Nanobody design against a galectin from Percomorphaceae

The target is a galectin, one of a family of sugar-binding proteins, from the fish group Percomorphaceae. The sequence may cover only one domain.

Target sequence: MELEMKNVHLRVGDRLKVKGEIMHDAERFQIDLGSGADDLGLHFNPRFHDDDDGAVLVCNSKTDGSWGDEKREIHNPLQRGTDVKLVLKLVGDMFEVELPNGQEVQFPNRHNMDVISYIKIVGDFNLTSFKIC

Starting nanobody (VHH): QVQLVESGGGLVQAGGSLRLSCAASGFTVSSDSMHWYRQAPGKEREWVAAISSISGTTHYADSVKGRFTISRDNAKNTVYLQMNSLKPEDTAVYYCNVLLILSLDDDDDYWGQGTQVTVSS

Predicted structure:
């Protein structure tokens, strides 16, 4: 699936709540937060069959179309074929992603963004709810 | 049932200190990220501080960094906001908040009733 949202206003301290079903045969999906397709403060990319690490959570940033340095979290608690809620936040100097088991993934706010105006959700994920709150 | 109750607000002179408490029930404060927000009259609600669930990492808005400290006491199921070097612009109603990650219901975002902080010059 693919959803692209422009001209949103996710401010520091706001929460992006994402609910959906991870496909039974999922390979990967991503949630991108930034100012445009080429400028991402957070690229959050859960993988279920990564060539190197299998089930892994990959985070990165994108600057003028170029990827930054990857951050990999080897413990991926997300499971194929399950309904999940994910909460993404910009908390000052960090992005935080809250996962279903209470685990958090932190990624530095490399661009020092104060507001997110672009959100993209794409991949092996059936979105059922999307809310900025 | 989830409930958040703030306390510790009051009137204080500029440069003074207050400690706010947020007593939680119906969930464990270490299971989800906890937040403090504030709202001054006629202004939008503003995020102040957060404490992460598992890591316990703290985060602060630029306007309060270095002056405010968020902490938690898991035994009392309570989150605190220590406010030092208070300024008149810190005058607001302060709210405690949690969004429960494990709840699949849409009604998962909980707020306290707030506690008034007034800083006089």
């Amino acid at each position: 699936m693919e959803l692209e949202m422009k001209n949103v206003h996710l401010r520091v301290g706001d929460r992006l709540k994402v609910k959906g079903e991870i496909m039974h045969d999922a390979e990967r999906f991503q949630i991108d937060l930034g100012s445009g397709a080429d400028d991402l403060g957070l690229h959050f990319n859960p993988r279920f069959h990564d060539d190197d690490d299998g089930a892994v959570l990959v985070c990165n940033s994108k600057t003028d179309g170029s990827w930054g340095d990857e951050k990999r979290e080897i413990h991926n608690p997300l499971q194929r074929g399950t309904d999940v809620k994910l909460v993404l936040k910009l908390v000052g100097d960090m992005f935080e992603v809250e996962l279903p088991n209470g685990q958090e993934v932190q990624f530095p706010n490399r661009h020092n963004m104060d507001v997110i105006s672009y959100i993209k959700i794409v991949g092996d994920f059936n979105l059922t709810s999307f809310k900025i709150c | 049932q989830v409930q958040l109750v703030e306390s510790g607000g009051g009137l204080v002179q500029a440069g003074g200190s207050l400690r706010l408490s947020c007593a939680a029930s119906g969930f464990t404060v270490s299971s989800d990220s906890m937040h403090w927000y504030r709202q001054a009259p006629g202004k939008e609600r503003e995020w102040v501080a957060a404490i992460s669930s598992i890591s316990g990492t703290t985060h602060y808005a630029d306007s309060v960094k270095g002056r405010f400290t968020i902490s938690r006491d898991n035994a009392k199921n309570t989150v605190y906001l220590q406010m030092n070097s208070l300024k008149p612009e810190d005058t607001a109603v302060y709210y405690c908040n949690v969004l429960l990650i494990l709840s699949l219901d849409d009604d998962d975002d909980y707020w306290g009733q707030g506690t008034q902080v007034t800083v006089s010059s």

The site lies mostly on strands. It has a basic stretch (target Arg15, Lys17, Lys19 and Lys85), an acidic cluster (Glu96, Glu98 and Glu104) and nonpolar residues such as Val87, Val91 and Pro100. Numbering is sequential along each chain and follows no antibody scheme.

All structures and binding effects here are computed, not measured. Each round makes one change to the reference, the best binder up to that point.

Round 1. The change is p.Leu99Ile in CDR3, where leucine rests against target Arg15 and Lys17. With this change, binding would probably improve, and the variant becomes the reference. Isoleucine keeps the same partners, and binder Tyr37 gains a hydrogen bond to target Arg15. Branching nearer the backbone may fit better against the hydrocarbon stems of these basic side chains.

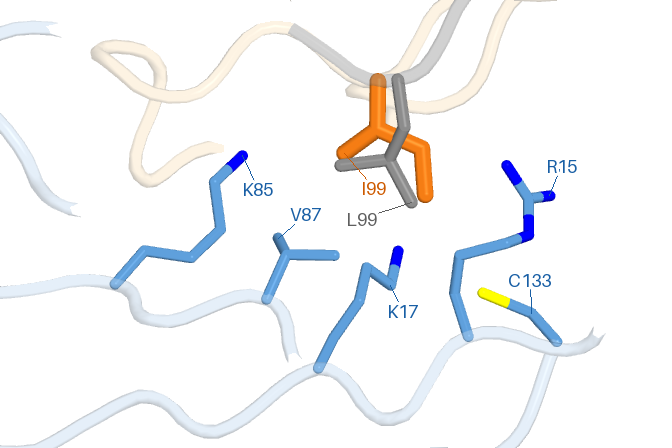
p.Leu99Ile near target Arg15, Lys17, Lys85 and Val87, with the old side chain gray, the new one orange and target residues blue. The close-ups each come from a single predicted structure, whose polar contacts are dashed; the description keeps to bonds found in a majority of the models.

Round 2. In CDR3, p.Asn97Glu replaces an asparagine that hydrogen-bonds to target Arg15. This variant is predicted to bind far less tightly than the reference and is dropped. The complex has no reliable pose, so although an acid beside an arginine seems reasonable, no contacts are available to explain the result.

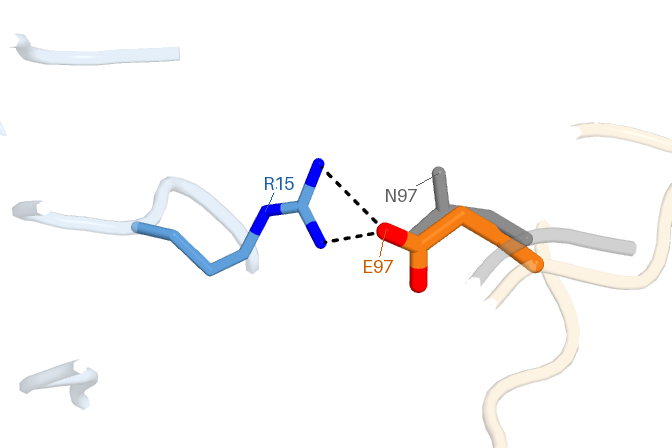
p.Asn97Glu near target Arg15.

Round 3. The change p.Ser33Thr falls in CDR1, where serine hydrogen-bonds to target Lys89 and Glu104. The modelled interaction suffers, and serine stays. Threonine keeps the bond to Glu104 but loses Lys89, while binder Ile99 picks up target Val87. The added methyl group may be awkward in a confined spot.

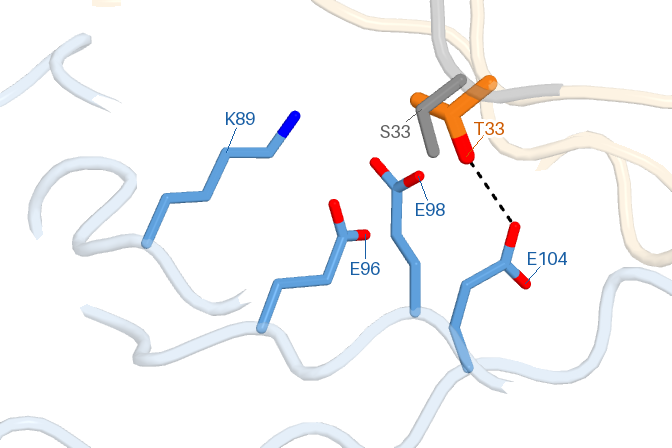
p.Ser33Thr among target Lys89, Glu96, Glu98 and Glu104.

Round 4. Today's change is p.Ser53Pro in CDR2, where serine hydrogen-bonds to target Glu104 and the backbone of Gly102. Predicted call: it enhances binding, and it is carried forward. Proline gives up those bonds and lies against Glu104. Binder Tyr37 and His59 gain packing on target Arg15 and Glu96, although the Ser33 bond to target Glu104 and the Asp109 salt bridge to target Arg15 disappear. The ring may hold CDR2 in a shape that suits the surface.

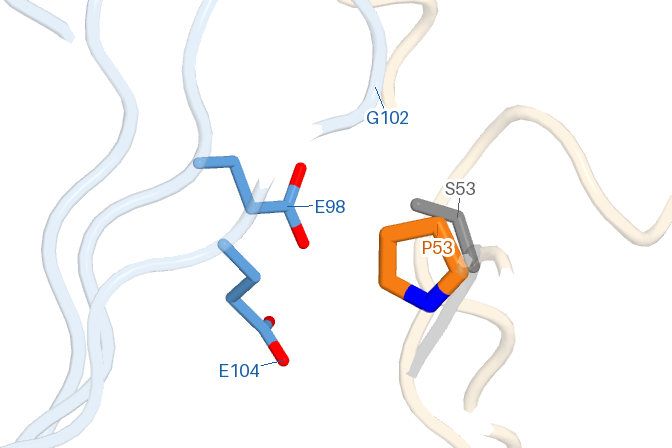
p.Ser53Pro near target Glu98, Gly102 and Glu104.

Round 5. The change p.Pro53Asn replaces the proline lying against target Glu104. If it were made, binding would probably be compromised, so proline stays. Asparagine hydrogen-bonds to target Glu98, Gly102 and Glu104, but binder Ile101 loses touch with target Leu86 and Pro100. As with serine, polar bonds here seem to be worth less than proline's shape.

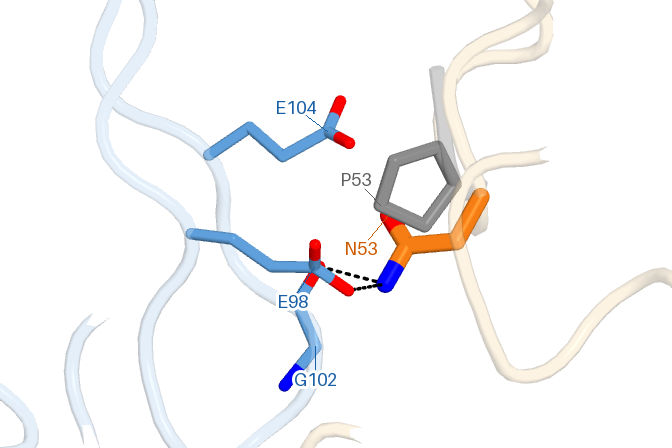
p.Pro53Asn near target Glu98, Gly102 and Glu104.

Round 6. With p.Pro53Phe, an aromatic ring takes over from the proline beside target Glu104. The variant is expected to bind much less tightly than the reference and is set aside. Phenylalanine finds no lasting partner, and binder Ile101 loses target Pro100. The position appears to suit a compact residue, and greater hydrophobicity is no substitute.

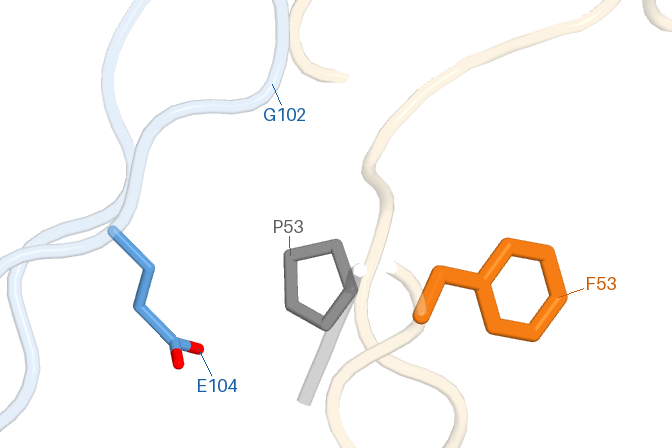
p.Pro53Phe near target Gly102 and Glu104.

Round 7. The change p.Ser33Lys replaces a serine that now hydrogen-bonds only to target Lys89. The computed interaction suffers badly, and the reference stands. Lysine forms salt bridges with target Glu96 and Glu104, but binder Ser52 and Pro53 lose their respective contacts with those residues. Binder Arg45 also ends up near the like charge of target Arg15. The long side chain probably forces a shift that costs more than its salt bridges return.

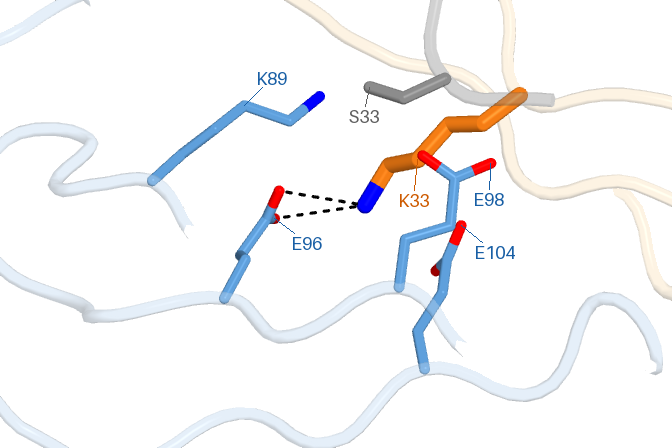
p.Ser33Lys among target Lys89, Glu96, Glu98 and Glu104.

Round 8. Under review is p.Leu102Met in CDR3, where leucine sits against target Pro100. The prediction is enhanced binding, and this becomes the reference. Methionine reaches target Asn101 as well as Pro100. Binder Pro53 gains contact with target Gly102, while binder Ile101 lets go of Pro100. A flexible, unbranched side chain may follow this turn of the target more closely.

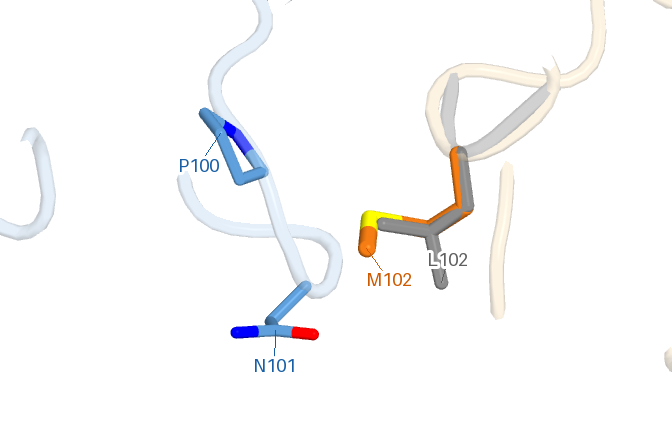
p.Leu102Met near target Pro100 and Asn101.

Round 9. The change p.Ile99Val shortens the side chain resting on target Arg15 and Lys17. Binding would probably be severely compromised, so isoleucine stays. Valine only grazes target Arg15, Lys17, Lys85 and Val87, and binder Tyr37 stops packing against Arg15. Branching alone is apparently not enough without the length to reach the surface.

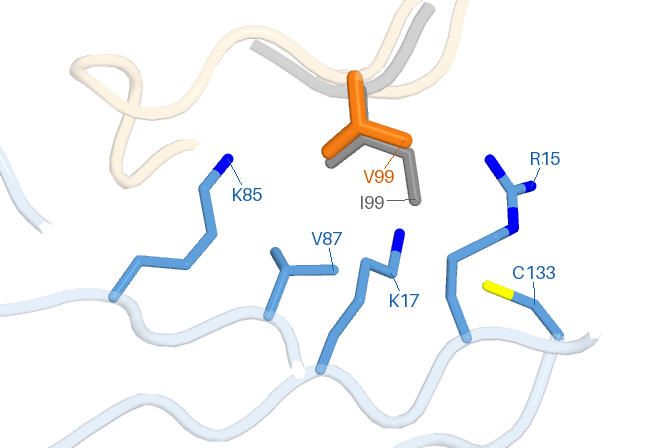
p.Ile99Val near target Arg15, Lys17, Lys85 and Val87.

Round 10. At the same position, p.Ile99Asp puts an acid in place of the nonpolar contact with target Arg15 and Lys17. This variant is predicted to bind far less tightly and is not kept. Aspartate forms salt bridges with target Lys17 and Lys85, but binder Tyr37 loses target Arg15 and binder His59 loses its packing on target Glu96. Despite the surrounding positive charge, the spot seems to need nonpolar bulk.

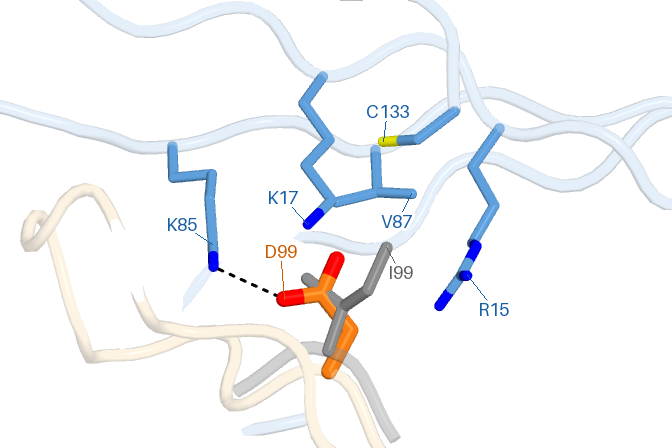
p.Ile99Asp near target Arg15, Lys17, Lys85 and Val87.

Round 11. The change p.Met102Phe replaces the methionine spanning target Pro100 and Asn101. The predicted interaction suffers, and methionine stays. Phenylalanine touches the same residues, but binder Pro53 loses target Gly102, a contact that arrived with methionine. The rigid ring may let the neighboring loops settle less well.

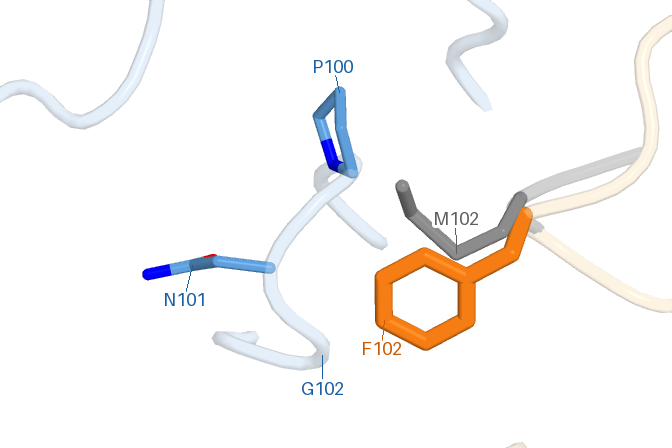
p.Met102Phe near target Pro100, Asn101 and Gly102.

Round 12. Today p.Ser33Gly removes the hydroxyl that bonds to target Lys89. Predicted call: it does little to binding, and the reference is unchanged. Glycine only brushes target Glu98. Binder Ser55 gains a bond to target Glu104, while binder Tyr37 and Leu104 lose packing on target Arg15 and Lys85. Read alongside threonine and lysine, this suggests that small size matters more here than the Lys89 bond.

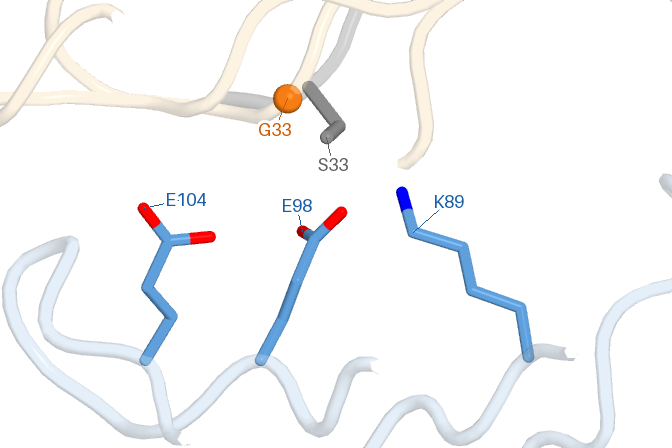
p.Ser33Gly near target Lys89, Glu98 and Glu104.

Round 13. The change p.Asn97His swaps the amide bonded to target Arg15 for an imidazole. If it were made, binding would probably be much weaker, so asparagine stays. Histidine keeps the hydrogen bond and also packs against Arg15, as binder His35 now does. The contacts do not explain the decline, though crowding around the arginine is possible.

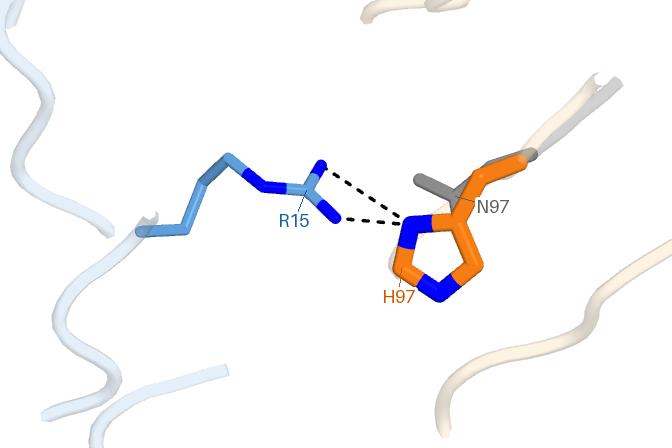
p.Asn97His near target Arg15.

Round 14. The change p.Asn97Glu returns on the current reference, again replacing the hydrogen bond to target Arg15. The variant is modelled as binding less tightly and is dropped. This time glutamate forms a salt bridge with Arg15, but binder Tyr37 no longer packs against that arginine. Both glutamate and histidine are larger than asparagine, which suggests limited room.

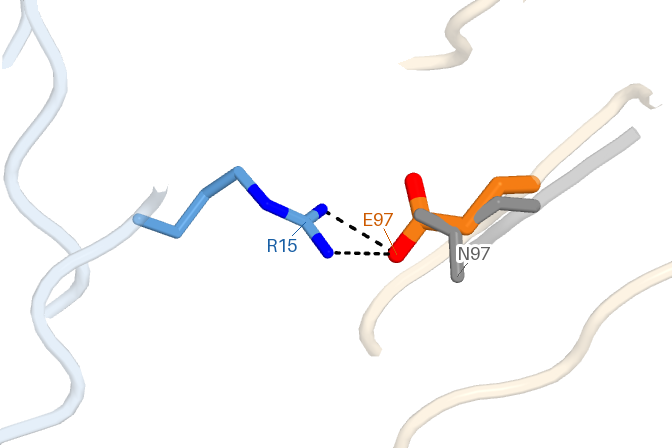
p.Asn97Glu on the current reference, near target Arg15.

Round 15. In CDR3, p.Ser103Gly alters a residue whose backbone hydrogen-bonds to target Lys85. The computed interaction suffers, and serine is retained. Glycine hardly meets Lys85, and binder Tyr37, Pro53 and Met102 lose packing on target Arg15, Gly102 and Pro100, respectively. Extra backbone freedom may loosen the loop.

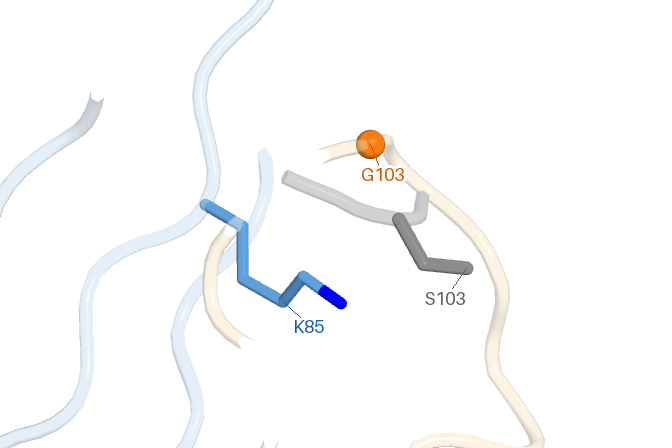
p.Ser103Gly near target Lys85.

Round 16. Under review is p.Ser31Gly in CDR1, where serine makes only glancing contact with target Gly102. The prediction is essentially no effect on binding, so the reference stands. Glycine is just as marginal, and no other contacts shift, as fits a position at the rim of the interface.

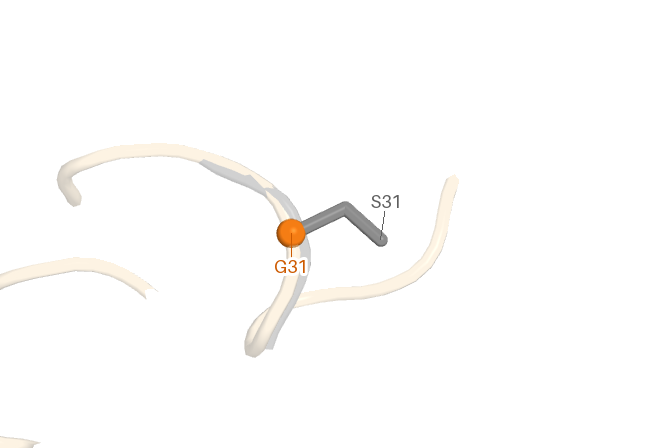
p.Ser31Gly, with no target residue close enough to be drawn.

Round 17. The change p.Ser103Asp adds a negative charge where the binder's backbone bonds to target Lys85. Binding would probably be compromised, and serine stays. The backbone bond survives, but no salt bridge forms, and binder Met102 loses target Asn101. Like glycine, aspartate may disturb how the loop presents the neighboring methionine.

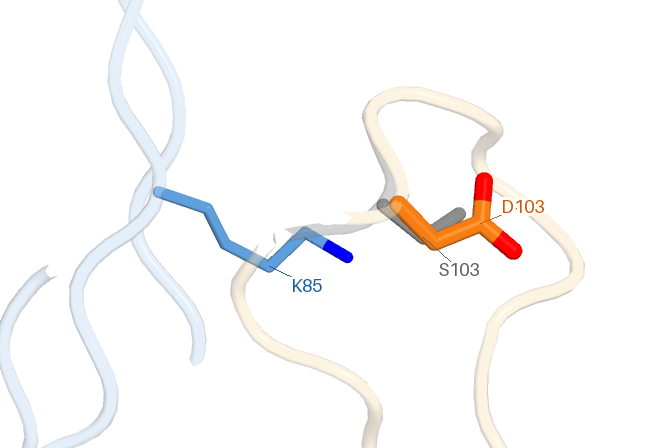
p.Ser103Asp near target Lys85.

Round 18. In CDR3, p.Ile101Glu replaces an isoleucine nestled against target Lys85, Leu86, Val87 and Glu98. The variant is expected to bind far less tightly and is dropped. Glutamate loses Leu86 and Val87 and brings its charge close to that of Glu98. Binder Tyr37, His59 and Met102 also lose packing. Repulsion and lost nonpolar contact probably both contribute.

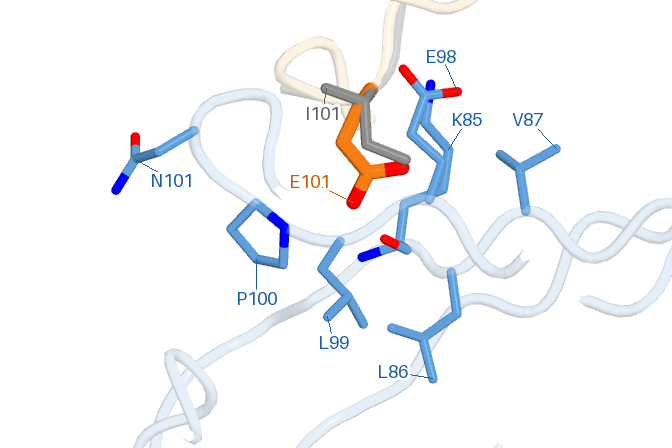
p.Ile101Glu among target Lys85, Leu86, Val87, Glu98 and Leu99.

The best design overall carries p.Ser53Pro, p.Leu99Ile and p.Leu102Met. It is predicted to bind far better than the starting nanobody, with moderate confidence in the modelled interface.

Final sequence: QVQLVESGGGLVQAGGSLRLSCAASGFTVSSDSMHWYRQAPGKEREWVAAISPISGTTHYADSVKGRFTISRDNAKNTVYLQMNSLKPEDTAVYYCNVILIMSLDDDDDYWGQGTQVTVSS

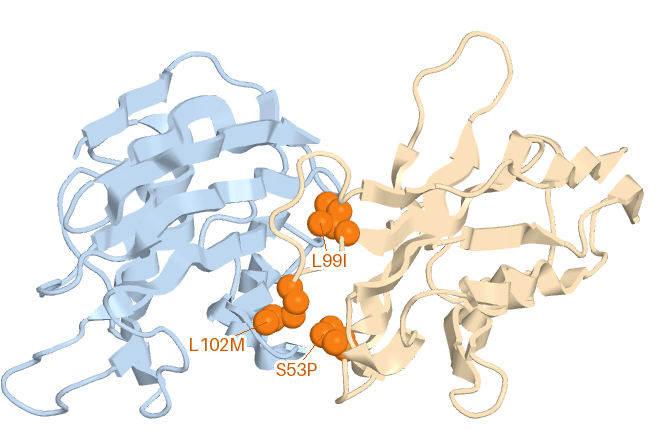
The whole final complex, with the target pale blue, the binder pale orange and the side chains that differ from the start as orange spheres.

Against this target, the predictions favor a closely fitted CDR3. That means isoleucine at binder position 99 against target Arg15 and Lys17, isoleucine at 101 over target Leu86 and Val87, and flexible methionine at 102 along target Pro100 and Asn101. They also favor asparagine at binder position 97, serine at 103, compact proline at 53 and a very small residue at 33. Position 31 accepts either serine or glycine.

Other modelled contacts go untested by any change. Binder Tyr37 meets target Arg15, while binder Trp47 and His59 cover the nonpolar area around target Val91. The CDR3 backbone bonds to target Lys19 and Lys85, and binder Glu44, Asp108 and Asp109 pair with the target's basic residues.

The predictions disfavor larger side chains at binder positions 33 and 97, aromatic rings at 53 and 102, a shorter side chain at 99 and glycine at 103. They also argue against adding charge simply because an opposite charge is nearby. Every charged substitution tried, at 33, 97, 99, 101 and 103, lowers predicted binding, even when a salt bridge forms.